# Nanobody substitutions against a deazaflavin-dependent oxidoreductase

The target is a nitroreductase family deazaflavin-dependent oxidoreductase from the Terrabacteria group.

Target sequence: MTPVDLSQFADEEYCHLTTRGRITGKPHEIEIWFVVHNGALYLMSGGMDKSDWVKNLLKDPNVAIRIAGQTFNATAALLEDKTIEREVRMKMTIKYNEWEGNDPSEWARTALAVGFEIKEN

Starting nanobody, numbered sequentially: QVQLVESGGGLVQAGGSLRLSCAASGLTVYSYTMAWFRRAPGKEREFVAAIIRFDTARYYADSVKGRFTISRDHAKNTVSLQMNSLRPEDTAVYYCAATSGDDDEGYDDEENYDYWGQGTRVTVSA

Here is the predicted structure of the unmutated complex.
């Protein structure tokens, strides 16, 4: 049974991801776009696996996620399920389609998707 | 030629808000990691916020988390810093900076930034 359902946060504009710096060992918190799909959280990287937050979580997948003031511990993994990936990319485009000056659909189609399994405390 | 021009600075009372803007030419703000740094009177320049190239990820200095928001407008080719709940210690000249580097581990190190604006002054009165 998945204990935490993040659907109540689906309309929040940003989440905050804390990864452990792979070089320094220090926590690095970013504010970033996210979507919720089937109660789980997904992020995307336009820098692919070269982004520092992706490199950090590939070395240490134990991360923290903060949404609307609530903090959850999570395990991160690259998203490999094609059906979920398609739905996540669609939701990302819909949720952020109103960003000024750019159509995010190309980014959402091509960026590297990362899923997060929430851990109870 | 790359130019970064900051605007929006001024005098504001503590608890107030300001929005800084950085207009870029000669580069695309999406393709560069864009950052704000500040220099308070008598202090060294320090990192404030960054928004990562090709990405939606944003970093903030601990002293401004929850109060400042960095954002990008691709159509206007600008980067903004929304500053809320301002304090006297936020008084500084604020600089926009840009780098095309791929390694964003050094997002808070001014030596990693290739292009700099001339700065805009923010004064927060008690």
């Amino acid at each position: 049974m998945t204990p935490v359902d993040l659907s109540q946060f689906a309309d929040e504009e940003y989440c905050h991801l804390t990864t452990r710096g792979r070089i320094t060992g220090k926590p690095h918190e970013i504010e970033i776009w996210f979507v919720v799909h089937n109660g789980a959280l997904y992020l995307m990287s336009g820098g692919m696996d070269k982004s520092d937050w992706v490199k950090n979580l590939l070395k240490d997948p134990n991360v923290a996620i903060r949404i609307a003031g609530q903090t959850f511990n999570a395990t991160a993994a690259l998203l490999e399920d094609k059906t979920i990936e398609r739905e996540v990319r669609m939701k990302m485009t819909i949720k952020y389609n109103e960003w000024e000056g750019n159509d995010p659909s190309e980014w959402a189609r091509t960026a590297l998707a990362v899923g997060f399994e929430i851990k109870e405390n | 030629q790359v130019q970064l021009v900051e605007s929006g600075g001024g005098l504001v009372q503590a608890g107030g808000s300001l929005r800084l803007s950085c207009a870029a030419s000669g580069l695309t703000v999406y393709s560069y990691t864009m950052a704000w740094f500040r220099r308070a009177p008598g202090k060294e320049r320090e990192f404030v916020a960054a928004i990562i190239r090709f990405d939606t990820a944003r970093y903030y200095a601990d002293s401004v988390k929850g109060r400042f928001t960095i954002s990008r407008d691709h159509a206007k080719n600008t980067v903004s810093l929304q500053m809320n709940s301002l304090r006297p210690e936020d008084t500084a000249v604020y600089y926009c900076a840009a780098t095309s580097g791929d390694d964003d581990e050094g997002y808070d190190d001014e030596e990693n930034y290739d292009y700099w604006g001339q700065g805009t002054r923010v004064t927060v009165s008690a």

All structures and binding outcomes here are computed predictions, untested by experiment.

## The CDR3 and CDR2 loops

Trial 1. Binder D104, in an acidic stretch of CDR3, has no lasting contact with the target. What does D104K do?

Prediction: The variant is expected to bind far more tightly and becomes the baseline. K104 only grazes target D52, but binder Y30, Y59 and R72 gain contacts with target W99, D52 and E100, respectively. Less repulsion between CDR3 and target D52 may let the whole interface settle.

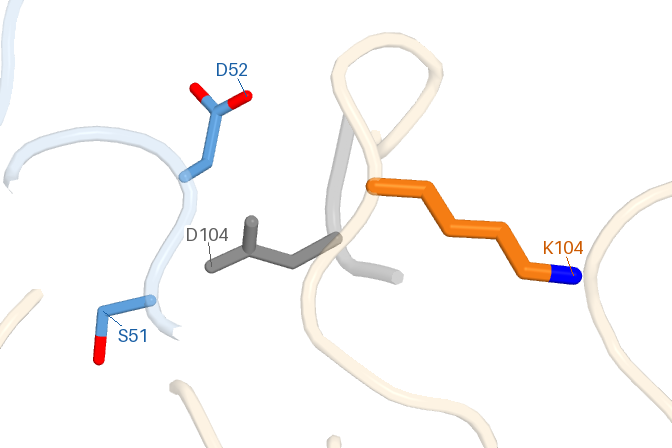
D104K beside target S51 and D52, with the old side chain gray, the new one orange and target residues blue. Each close-up shows one of several predicted models, with close polar atoms joined by dashes; some don't hold up in repeat predictions, and the text doesn't count them.

Trial 2. Binder F54 rests on target G46, K104 grazes target D52, and Y107 lies against target H28. What follows from F54I, K104Y and Y107L together?

Prediction: Much weaker binding is predicted, with no reliable pose. Losing either aromatic contact or the positive charge could be responsible.

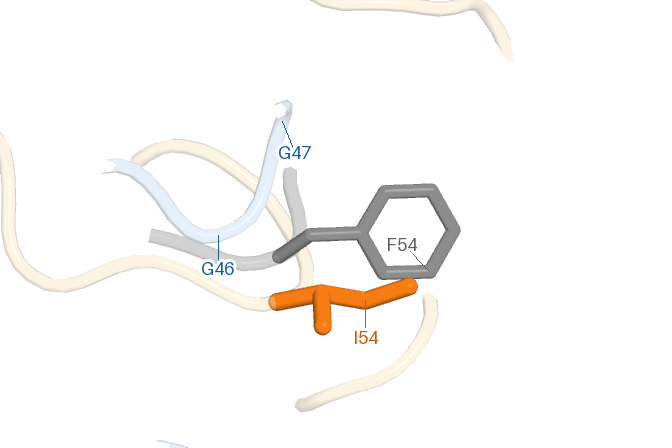
F54I beside target G46 and G47.

Trial 3. Binder T56 touches target W33, W99 and W107, R58 bonds to target Y14 and E31, and E105 hydrogen-bonds to target I23 and T24. How do T56A, R58D and E105R fare?

Prediction: This combination is modelled to bind far more weakly and cannot be placed with confidence. Two charge reversals at bonded positions are plausible causes, though no substitution is isolated.

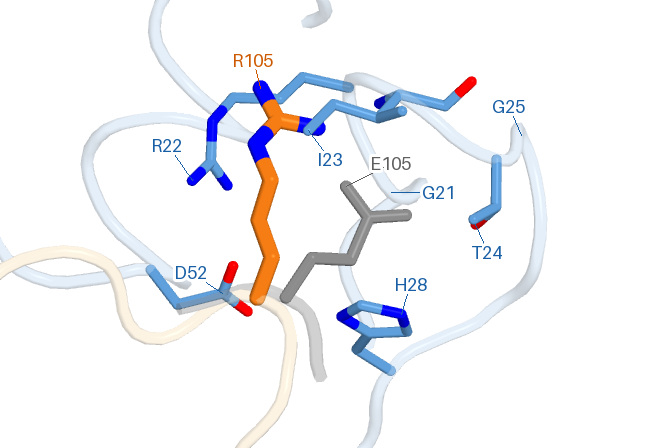
E105R overlaid on the baseline pose, with target G21 to G25, H28 and D52.

## CDR2 and the target's aromatic residues

Trial 4. Binder T56 hydrogen-bonds to the backbone of target W33 and nestles among target W33, W99 and W107. What happens with T56L?

Prediction: The design is predicted to bind more weakly. Leucine still meets these tryptophans but lacks threonine's hydrogen bond, and binder H74 loses one to target E100. The larger side chain may nudge the binder out of position.

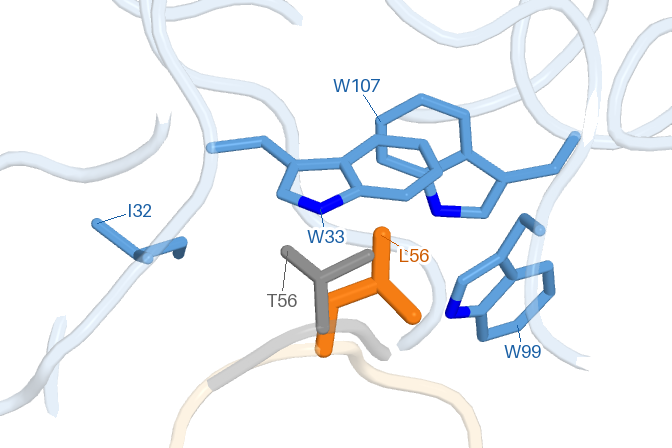
T56L among target I32, W33, W99 and W107.

Trial 5. Binder R58 hydrogen-bonds to target Y14 and holds target E31 through a salt bridge and backbone pairing. What is the effect of R58Y?

Prediction: Computed binding weakens. Tyrosine lies against both partners and preserves the backbone pairing, but arginine's side-chain bonds vanish, as does the bond from binder T56 to target W33. Packing apparently cannot replace a positive charge beside this glutamate.

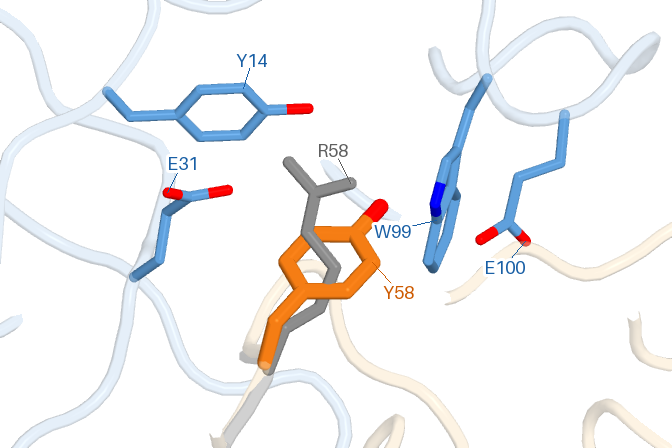
R58Y with target Y14, E31, W99 and E100.

Trial 6. Binder T56 offers the target's tryptophan cluster a small, neutral side chain. How does T56D compare?

Prediction: It is expected to bind much more weakly. Aspartate keeps only target W33 from the cluster and sits near the like charge of target E100. Repulsion and the cost of burying a carboxylate probably both contribute.

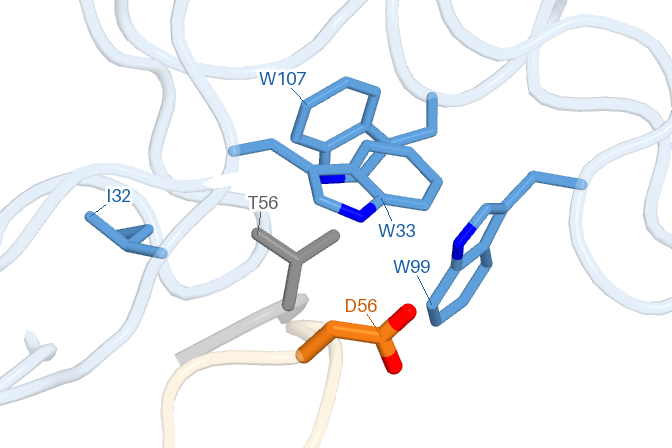
T56D among target I32, W33, W99 and W107.

Trial 7. Binder D55 sits against target S45 and hydrogen-bonds to target W53. What comes of D55Y?

Prediction: No dependable pose emerges, and predicted binding is far weaker. A bulky ring probably cannot fit where the short carboxylate accepts its hydrogen bond.

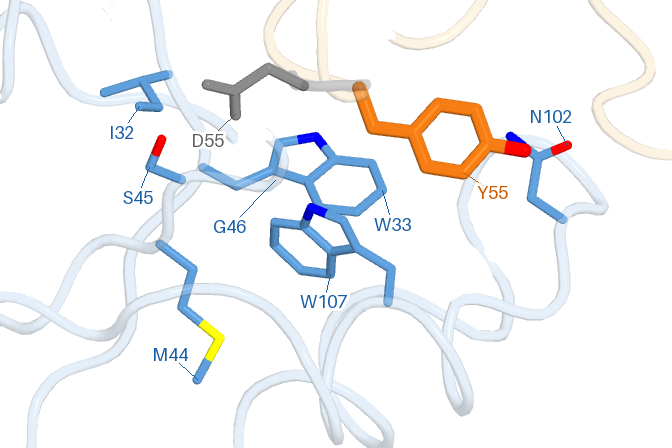
D55Y with target W33, M44, S45, G46 and W107.

Trial 8. Binder T56 still bonds to the backbone of target W33 and touches the tryptophan cluster. What does T56P change?

Prediction: The variant is predicted to bind more tightly, so P56 joins K104 in the baseline. Proline keeps the tryptophan packing, while binder F54 gains contact with target G47 and binder D55 bonds to the backbone of target G46. Some contacts of binder A57 and Y59 are lost. Threonine's hydroxyl thus appears dispensable: a compact, nonpolar ring may suit the tryptophans and steady the loop in a way leucine and aspartate cannot.

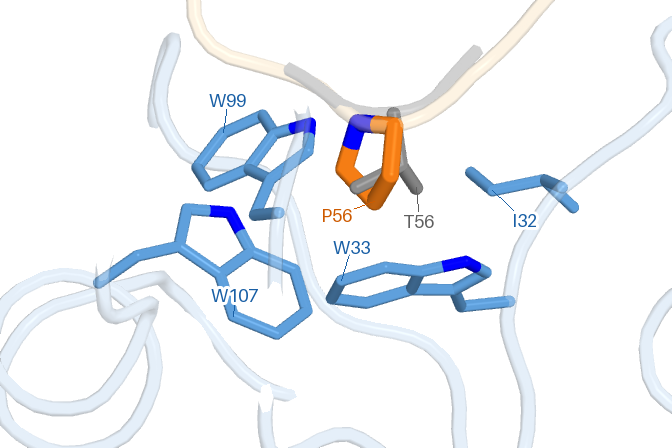
T56P among target I32, W33, W99 and W107.

## CDR1 and CDR2

Trial 9. Binder Y30, in CDR1, leans on target W99. How does Y30S fare?

Prediction: Modelled binding becomes far weaker. Serine makes no persistent contact, and binder D55 trades its bond to target W53 for one to target S51. The tyrosine ring likely braces the interface beyond its own contact.

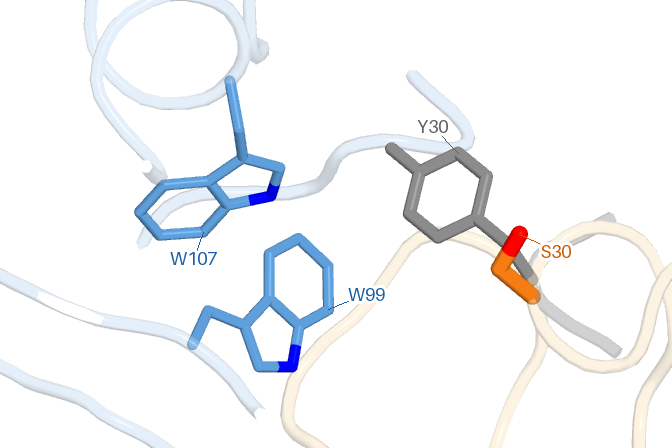
Y30S near target W99 and W107.

Trial 10. Binder I52 touches target I30, D55 bonds to target G46 and W53, and K104 makes a backbone hydrogen bond to target R22. What do I52V, D55E and K104E do together?

Prediction: The design is expected to bind far more weakly, and its placement is uncertain. Glutamate may be too long at position 55, and at 104 it restores the charge removed in trial 1, but these effects cannot be separated.

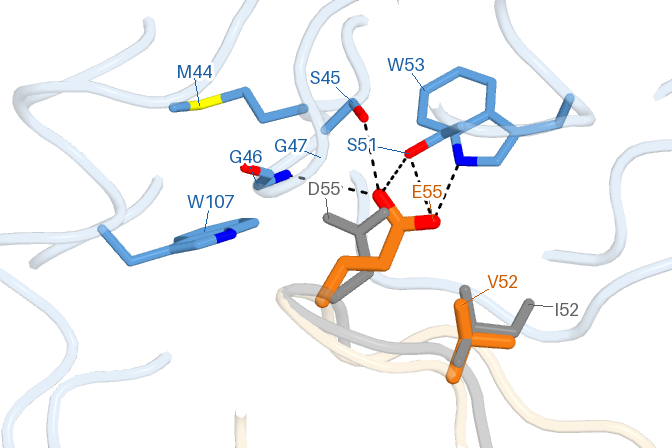
D55E and I52V with target M44 to G47, S51, W53 and W107.

## CDR3 and the target's loops

Trial 11. Binder E105 hydrogen-bonds to the backbone of target R22, I23 and T24, and to the side chains of target T24 and H28. What results from E105P?

Prediction: Far weaker binding is computed, without a trustworthy pose. The target loop seems to cradle a carboxylate, which proline cannot supply, and proline may also distort CDR3.

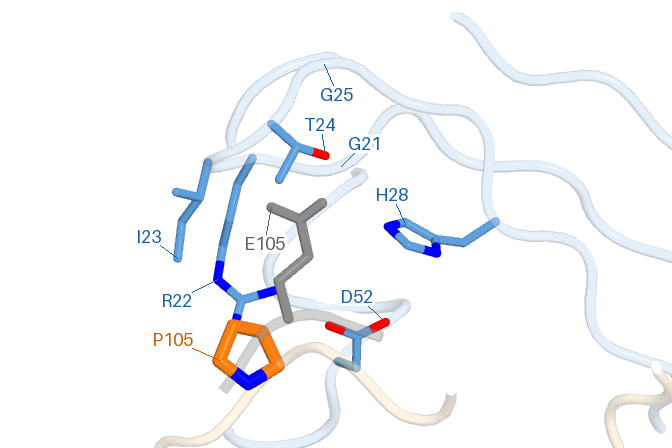
E105P overlaid on the baseline pose, with target G21 to G25, H28 and D52.

Trial 12. Binder I51 skims target E100, F54 covers target G46 and G47, and D102 meets target K50 and K55. What about I51T, F54S and D102I?

Prediction: The variant is modelled to bind much more weakly and finds no convincing position. It may miss the flat ring over the glycines or the acid near the lysines.

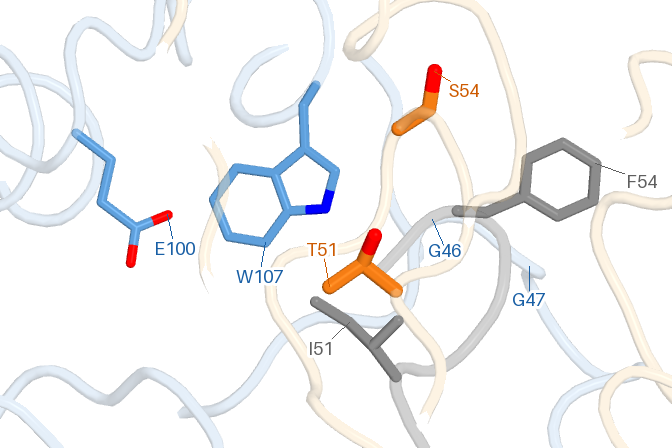
F54S and I51T with target G46, G47, E100 and W107.

Trial 13. Binder D103 only brushes target R22, I23 and K55. How does D103N compare?

Prediction: It is predicted to bind more weakly. Asparagine lightly touches target R22, D52 and K55, while binder E105 and G106 lose hydrogen bonds to target H28 and D52, respectively. The negative charge may help align CDR3 near the target's basic residues.

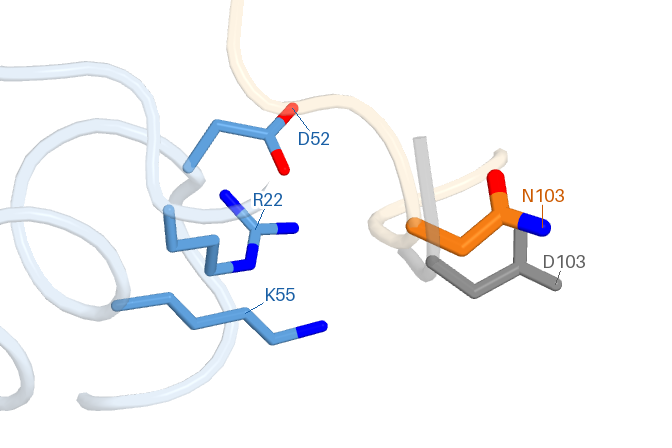
D103N near target R22, D52 and K55.

Trial 14. Binder I51 scarcely reaches target E100, and binder G101 and N112 have no stable target contacts. What follows from I51R, G101S and N112Y?

Prediction: Tighter binding is expected, and all three enter the baseline. R51 forms a salt bridge with target E100, and binder D55 gains bonds to target G47 and S51. S101 and Y112 make no lasting contact, so the salt bridge is the likeliest explanation, although I51R is not tested alone.

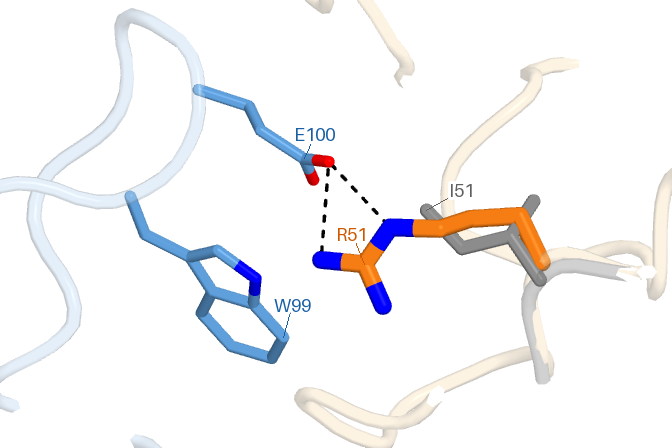
I51R beside target W99 and E100.

Trial 15. Binder Y59 rests on target E29, D102 meets target K50 and K55, and E105 grips the target loop around T24. What do Y59D, D102K and E105D do?

Prediction: The design is computed to bind more weakly. D105 retains most of the loop bonds, but D59 only brushes target E29 and I30, and K102 just reaches target D52. Like charges may repel positions 59 and 102 from their former partners, though the shorter acid at 105 could also matter.

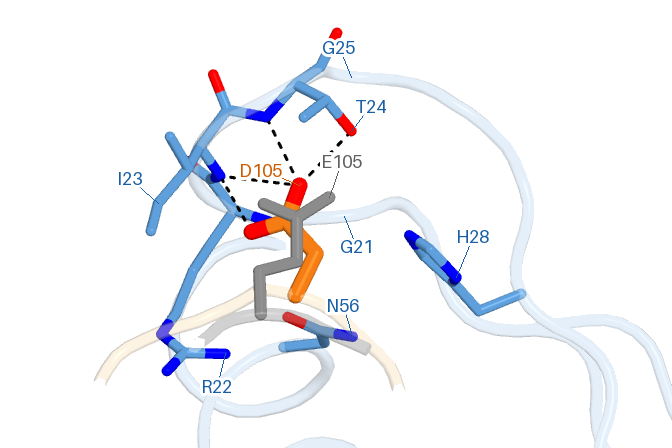
E105D with target G21 to G25, H28 and N56.

## The whole interface

The best design carries Y30 and the other starting residues unchanged except for I51R, T56P, G101S, D104K and N112Y. It is predicted to bind far more tightly than the start, with a confidently modelled interface.

Final sequence: QVQLVESGGGLVQAGGSLRLSCAASGLTVYSYTMAWFRRAPGKEREFVAARIRFDPARYYADSVKGRFTISRDHAKNTVSLQMNSLRPEDTAVYYCAATSSDDKEGYDDEEYYDYWGQGTRVTVSA

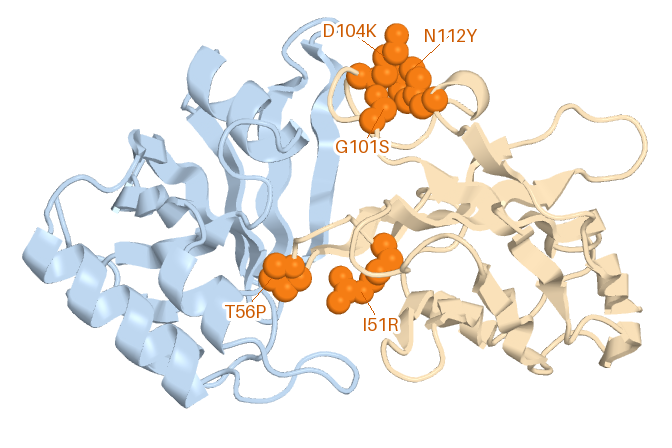
The final complex, with the target pale blue, the binder pale orange and side chains that differ from the start as orange spheres.

The predictions favor an interface built around CDR2. It needs a compact, nonpolar residue at binder position 56 against the tryptophans, aspartate at 55 for target G46, G47, S51 and W53, and arginine at 58 for target Y14 and E31. An aromatic ring at binder 30 supports it, as probably do a ring at 54 and arginine at 51.

In CDR3, the predictions favor a carboxylate at 105 for the target's R22 to T24 backbone, lysine at 104, and aspartate at 103 and perhaps 102. They argue against bulk at binder 55 or 56, acids at 56 or 104, a small side chain at 30, and removing the charge at 58, 103 or 105.